Q: The target is an archaeal UMP kinase: MKNNTVVYAVGGSVVQENLDQLQELTSALQSNRQVVVVTGAGDLNRYQAASSGNKGEKDLIGIKATRLHAQTVLTEMDETYGKIPETPEEIKEAASTGQNIVMGGLVPGYSTDAVAATVAELLDAKLYIATTVDGIYTDDPQSNQEAEKLDKINISRLINMVSGKNKPGKYSVIDESAARIIQRSKIQTLVFKAETENISSPEESSHTRIEFTEEE

The starting nanobody, numbered sequentially, is: QVQLQESGGGLVQAGGSLRLSCAASGTSVRDNNSGWYRQAPGKEREFVATIFRTGRTNYADSVKGRFTISRDNAKNTVYLQMNSLKPEDTAVYYCAVFEKPRGPLGYGNDYWGQGTQVTVSS

Predicted starting complex, target first:
């Protein structure tokens, strides 16, 4: 198997915003490389939020919501493995067939970005995070007019931005779990705005690139 | 119910050619993705080639330019033409058909053949 596999993290809102033109989205996702598409829950997370279950039970509802979006993309995307893998072993088996893969969540507690990072690690793939903003900023640009877009960010700085503390209402484009998986395997990662032009050519988009250097 | 019958394996000298066939019944080669895979002794099964229901093909780097996957929809059969064979191509070759989901409750099954031996001698 060639190691030119790519993983797209596609937020659920991206699927929802493209429901009347899914072929345009799925055409942008396809290429001569093997592609894995990991979809999020988007507005369907309201079912999860409405549940009275514990956080794990709510996350199981969220996983089903992500898989509804995955099934929708799967039926419209050519050259895909015909099942949504639900475990790391199923992901490897599907990838070994040489087909494209569409999937949702895996386990409670992981965001779409963390799942996509896990898949990219497992398959030695690049990670393309298609989100609502055109990259990572120095601070929340909606609440700080001086926030600037970073064309690149070292992983240590990213971890510092996303970890820890607790800053209710704090801006974060990528959650800490995703960032730590990216860090441990040095996953080549771009973060960009999820428009079909950018999805078809992430390297040409306005984006943030995550970098890894020993001298931090 | 679903059966995949491989044939065309055998012993061949390096530089030679073989054509493998996979006759399917109970499932449709036209409507599903199909592929060839191989397993050498002591190794895991590896991808060789896929032909998608759209007709597009994909190959492992180790076989590009030497192997060609094709199909005959009227005979419901998938083929693998193997040219310029090398000793490292020695393996059991398996055909597979991956059913695509149909309808709103879509779920596809994977079907595998029993394999055919290909031995390439120096």
């Amino acid at each position: 198997m060639k190691n030119n596999t790519v993983v797209y993290a596609v937020g659920g809102s991206v699927v929802q915003e493209n429901l009347d033109q899914l072929q345009e989205l799925t055409s942008a996702l396809q290429s001569n490389r093997q592609v894995v598409v990991v979809t999020g829950a988007g507005d369907l997370n309201r079912y999860q939020a409405a549940s009275s279950g514990n956080k794990g039970e709510k996350d199981l509802i969220g996983i089903k919501a992500t898989r509804l979006h995955a099934q929708t993309v799967l039926t419209e995307m050519d050259e895909t493995y015909g099942k949504i893998p639900e475990t790391p072993e199923e992901i490897k088996e599907a990838a070994s067939t040489g087909q494209n893969i569409v999937m949702g969540g895996l386990v409670p507690g992981y965001s779409t970005d963390a799942v996509a990072a896990t898949v990219a690690e497992l398959l030695d793939a690049k990670l393309y995070i298609a989100t609502t903003v055109d990259g990572i900023y120095t601070d929340d640009p909606q609440s700080n007019q001086e926030a600037e877009k970073l064309d690149k960010i070292n992983i240590s700085r990213l971890i510092n931005m996303v970890s820890g503390k607790n800053k209710p209402g704090k801006y974060s484009v990528i959650d800490e779990s995703a960032a730590r998986i990216i860090q441990r395997s040095k996953i080549q990662t771009l973060v960009f705005k999820a428009e079909t032009e950018n999805i078809s050519s992430p390297e040409e988009s306005s984006h943030t690139r995550i970098e890894f250097t020993e001298e931090e | 119910q679903v059966q995949l019958q491989e044939s065309g394996g055998g012993l061949v000298q390096a530089g030679g050619s073989l054509r493998l066939s996979c006759a399917a019944s109970g499932t449709s080669v036209r409507d599903n993705n199909s592929g060839w895979y191989r397993q050498a002794p002591g190794k895991e099964r590896e991808f060789v080639a896929t032909i998608f229901r759209t007709g597009r093909t994909n190959y492992a780097d180790s076989v590009k330019g030497r192997f060609t996957i094709s199909r005959d929809n009227a005979k419901n059969t998938v083929y693998l033409q193997m040219n310029s064979l090398k000793p490292e191509d020695t393996a059991v070759y398996y055909c597979a058909v991956f059913e695509k989901p149909r309808g709103p409750l879509g779920y596809g099954n994977d079907y595998w053949g029993q394999g055919t031996q290909v031995t390439v001698s120096s």

A: Every structure and binding outcome here is a prediction, with no measured affinity behind it.

Q: What does E99D in the binder's CDR3 do?

A: Predicted affinity stays about the same. Glu99 only grazes target Gly82, and the shorter aspartate makes no lasting contact. Binder Lys100 gains hydrogen bonds to the backbone of target Leu74 and Met77, without evident benefit. The starting design remains the parent sequence.

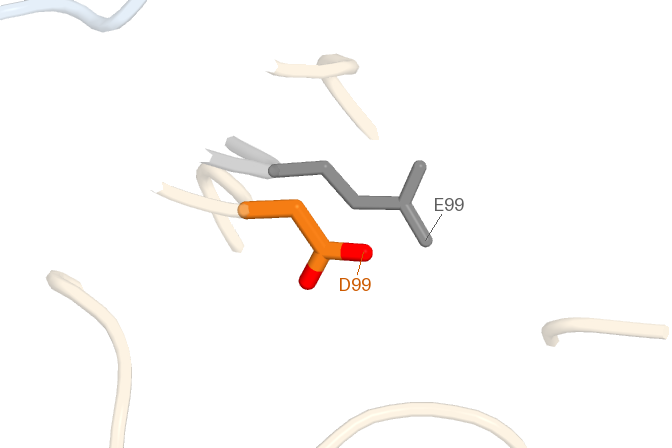
E99D is shown with the old side chain gray and the new one orange; target residues, blue in these close-ups, are too distant to appear. Dashes in these pictures mark polar contacts in a single prediction; only those that persist from model to model count as bonds in the text.

Q: What about N33S in CDR1, with F98L and Y107M in CDR3?

A: Computed binding goes down sharply, and the substitutions are dropped. In the parent sequence, Asn33 hydrogen-bonds to target Gln99 and the Thr80 backbone, while Phe98 rests against target Tyr81, Thr97 and Gln99. Tyr107 has no stable contact. Smaller side chains at 33 and 98 may fall short of their partners, but the mutant has no reliable pose to confirm this.

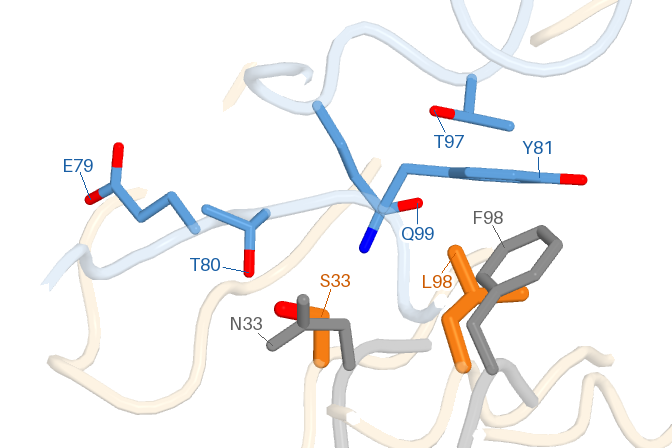
F98L and N33S are shown with target Glu79, Thr80, Tyr81, Thr97 and Gln99.

Q: And N58Q in CDR2, together with F98Y and Y107E?

A: This is a far poorer predicted binder, so it is set aside, and its placement on the target is uncertain. Asn58 only brushes target Gly98, leaving Phe98 as the one substantial contact altered. Tyrosine's hydroxyl may be hard to accommodate there, though the other substitutions could contribute.

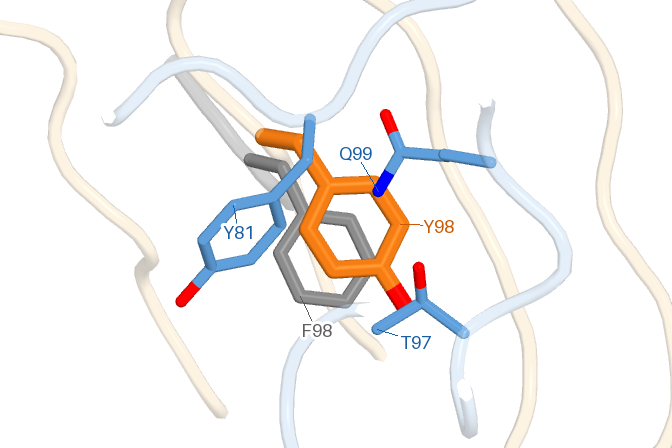
F98Y is shown with target Tyr81, Thr97 and Gln99.

Q: How does F98G with P101Q fare?

A: Predicted affinity decreases steeply, with no dependable pose, and the parent sequence stands. Glycine removes the ring at 98, while glutamine replaces a rigid CDR3 proline lying against target Gly82. Lost packing and a looser loop are both plausible causes.

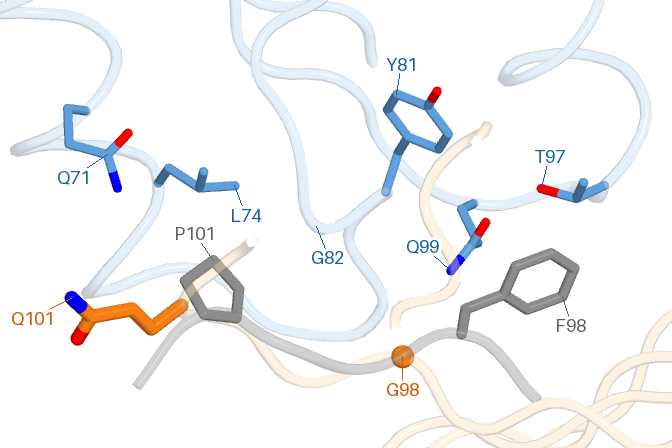
F98G and P101Q are shown with target Gln71, Leu74, Tyr81, Gly82, Thr97 and Gln99.

Q: What happens with K100R in CDR3?

A: Computed binding goes up. Lys100 hydrogen-bonds to target Thr80. Arginine keeps that bond and also reaches the backbone of target Leu74, Met77 and Thr80, while binder Pro101 now packs against Leu74. The broad guanidinium group can donate hydrogen bonds in several directions, which probably suits this cluster of backbone carbonyls. This mutant becomes the parent sequence.

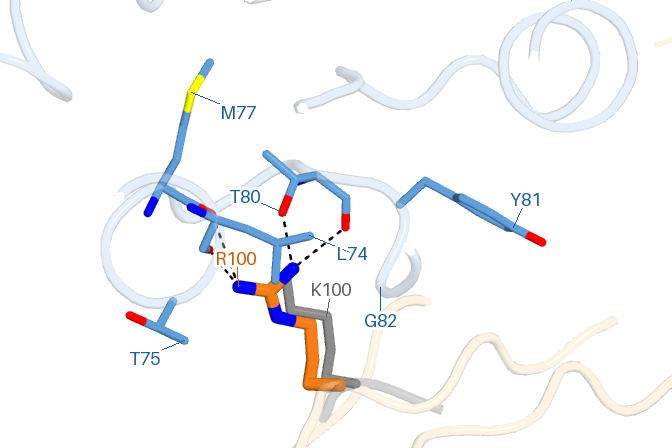
K100R is shown with target Leu74, Thr75, Met77, Thr80, Tyr81 and Gly82.

Q: What comes of combining N33R, F52T in CDR2, and P101G?

A: The combination is expected to reduce affinity greatly and is discarded. It replaces Asn33, the partner of target Thr80 and Gln99, removes the Phe52 ring from target Glu79 and Gln99, and takes Pro101 away from target Leu74 and Gly82. No convincing pose emerges, and any of these changes could be responsible.

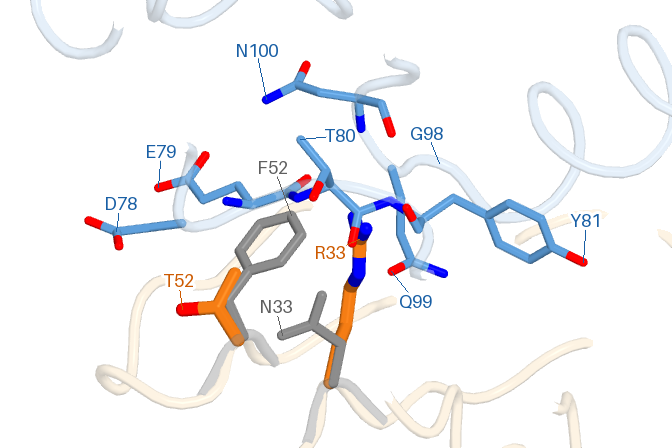
N33R and F52T are overlaid on the parent sequence's pose, near target Asp78, Glu79, Tyr81 and Gln99.

Q: What does R56K in CDR2 do?

A: Computed binding is essentially unchanged. Like arginine, lysine lies against target Glu79 and forms a salt bridge with it, so either positive group seems adequate. Binder Arg100 loses its bond to the target Met77 backbone. The parent sequence keeps Arg56.

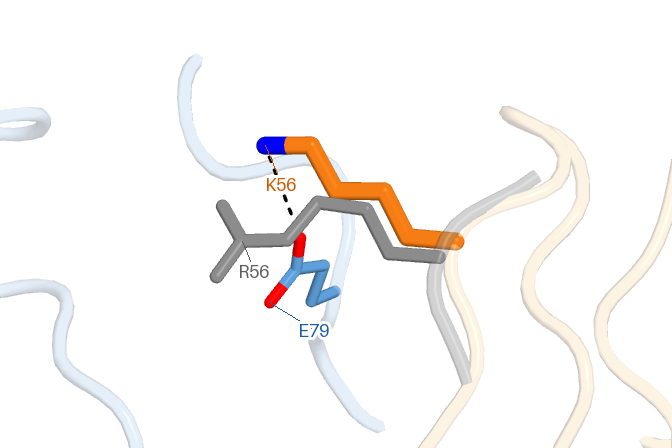
R56K is shown with target Glu79.

Q: How about Y107Q and N109D, both in CDR3?

A: The mutant is a better predicted binder, and both substitutions carry forward. Neither old residue holds a steady contact, whereas Gln107 packs against target Lys83 and Asp109 just grazes it. The binder's backbone also gains hydrogen bonds, from Gly106 to target Gln71 and from Gly108 to the target Gly82 backbone. The loop seems to settle closer, perhaps helped by a negative charge near the lysine, but neither substitution can be credited alone.

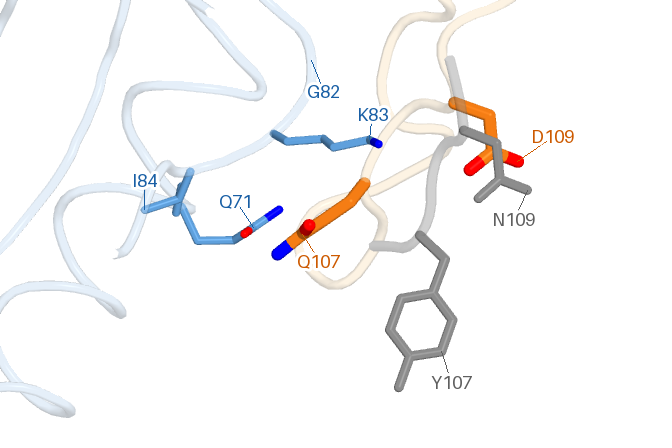
Y107Q and N109D are shown with target Gln71, Gly82, Lys83 and Ile84.

Q: And F98Q by itself?

A: Predicted affinity decreases drastically, so Phe98 stays. A flexible, polar side chain replaces the ring packed against target Tyr81, Thr97 and Gln99, and the complex no longer has a trustworthy pose. Since nothing else changes, this suggests that the flat, nonpolar ring is an anchor.

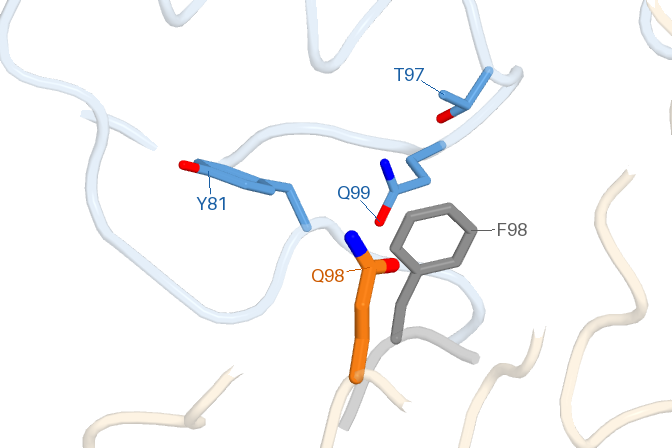
F98Q is shown with target Tyr81, Thr97 and Gln99.

Q: What about R53Y in CDR2 with R100Y?

A: Computed binding goes down a long way, and neither is kept. In the parent sequence, Arg53 forms a salt bridge with target Asp78, and Arg100 bonds to target Leu74, Met77 and Thr80. The mutant docks differently, with Tyr53 against target Ala125, Lys126 and Gln188, and Tyr100 against target Asn4, Thr5, Val6 and Lys126. Losing both positive groups probably weakens the hold on the original, acidic site, and the new contacts do not compensate.

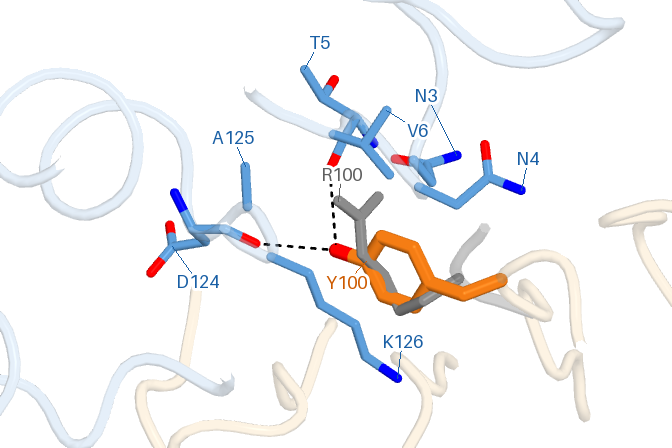
R100Y is shown with the old binder overlaid on the new pose, near target Asn4, Thr5, Val6, Asp124 and Lys126.

Q: What follows from R56N, with L105Q and D110E in CDR3?

A: Together they are expected to enhance affinity, giving a new parent sequence. Asn56 trades the salt bridge with target Glu79 for a hydrogen bond and still packs there. Nearby, binder Thr54 gains packing against Glu79, and binder Asn58 bonds to the target Gly98 backbone. Gln105 loses leucine's faint contact with target Gln71, while Glu110 preserves aspartate's hydrogen bond and packing with target Tyr81. A snugger CDR2 may explain the gain, though no substitution is isolated.

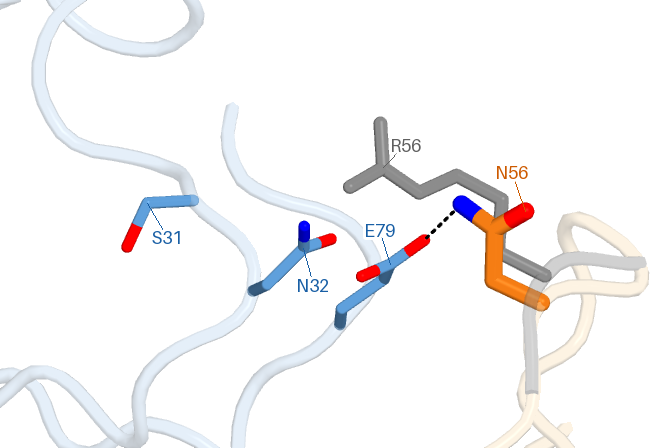
R56N is shown with target Ser31, Asn32 and Glu79.

Q: How does N58L with F98M do?

A: It is a much poorer predicted binder, lacks a credible pose and is not adopted. Leucine's side chain cannot hydrogen-bond to target Gly98, and methionine, though nonpolar, lacks the flat face that Phe98 presents to target Tyr81, Thr97 and Gln99. Either loss might matter.

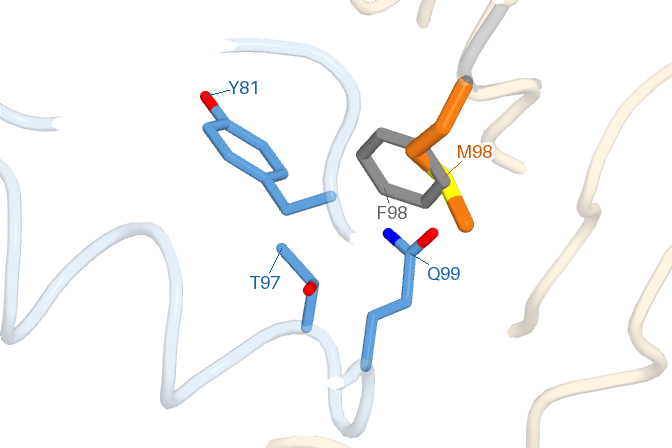
F98M is overlaid on the parent sequence's pose, with target Tyr81, Thr97 and Gln99.

Q: And N33Y with P101S and G108L?

A: Predicted affinity decreases markedly, leaving the parent sequence in place. Asn33 now bonds to the backbone of target Asp78 as well as Thr80, plus Gln99, and tyrosine may be too bulky for that spot. Serine gives up proline's fit against target Leu74 and Gly82, and leucine could obstruct Gly108's close approach to Gly82. With the pose unresolved, these remain inferences.

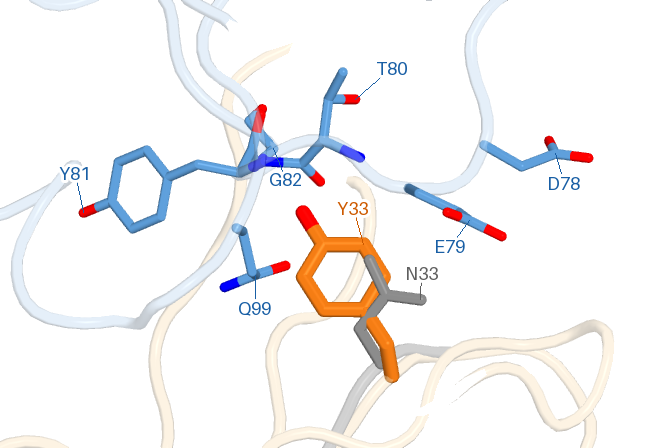
N33Y is overlaid on the parent sequence's pose, near target Asp78, Thr80, Tyr81 and Gln99.

Q: What of N33S, F98P and E99M together?

A: Computed binding goes down heavily, no clear pose remains, and none is retained. Glu99 scarcely contacts target Gly82, so the likelier causes are the shortened hydrogen-bonding side chain at 33 and the lost ring at 98, where proline could also distort the backbone.

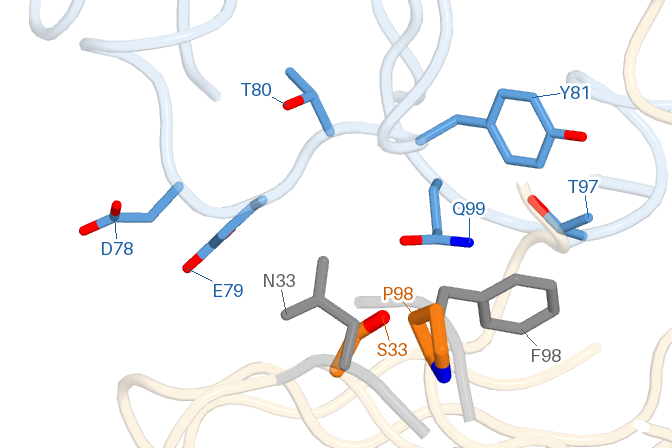
N33S and F98P are overlaid on the parent sequence's pose, near target Thr80, Tyr81, Thr97 and Gln99.

Q: What does N33R do alone?

A: It is expected to reduce affinity severely, so Asn33 stays. The mutant has no well-defined pose, even though arginine offers hydrogen bonds and a charge complementary to target Asp78 and Glu79. Asparagine's compact amide apparently fits between Gln99 and the Asp78 and Thr80 backbone in a way the longer side chain cannot.

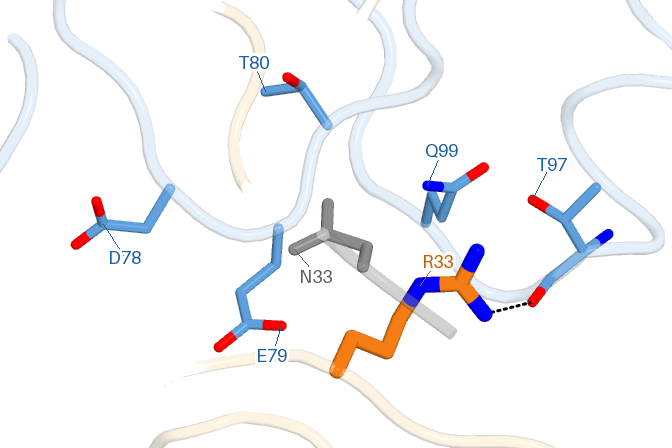
N33R is shown with target Asp78, Glu79, Thr80, Thr97 and Gln99.

Q: Which design is best overall?

A: The one carrying R56N, K100R, L105Q, Y107Q, N109D and D110E. It is a far better predicted binder than the start, and its interface is modelled with confidence: QVQLQESGGGLVQAGGSLRLSCAASGTSVRDNNSGWYRQAPGKEREFVATIFRTGNTNYADSVKGRFTISRDNAKNTVYLQMNSLKPEDTAVYYCAVFERPRGPQGQGDEYWGQGTQVTVSS

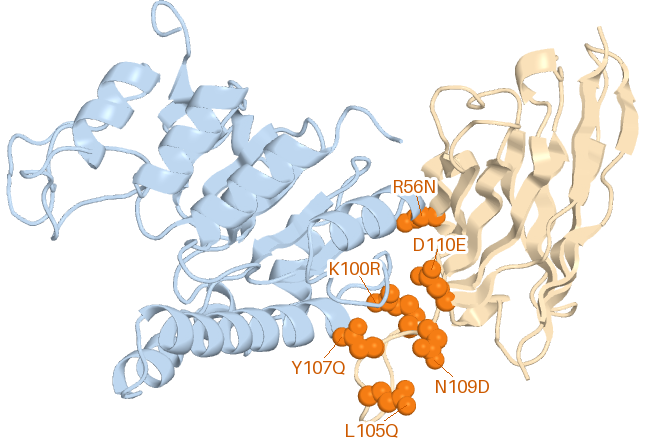
The final complex has the target in pale blue, the binder in pale orange and the substituted side chains as orange spheres.

Q: What does this target want from a binder?

A: The predictions favor hydrogen bonds to the exposed backbone of the target's Met77 to Gly82 loop, from a compact amide at binder position 33, arginine at 100 and the backbone of Gly108. Beside them, they favor phenylalanine at 98 against target Tyr81, Thr97 and Gln99.

In CDR2, Arg53 pairs with target Asp78, while Phe52, Thr54 and Asn56 surround target Glu79, so position 56 need not be charged. Binder Tyr37, Phe47, Thr50 and Asn58 hold target Thr97 and Gly98. In CDR3, Pro101 packs against target Leu74 and Gly82, Gln107 meets target Lys83, and either acidic side chain at 110 bonds to target Tyr81.

Conservative swaps at 56 and 99 are tolerated. The predictions argue most clearly against replacing Asn33 or Phe98: every mutant that does so has much lower computed binding, although only N33R and F98Q show this in isolation. They also disfavor removing Arg53 and Arg100 together.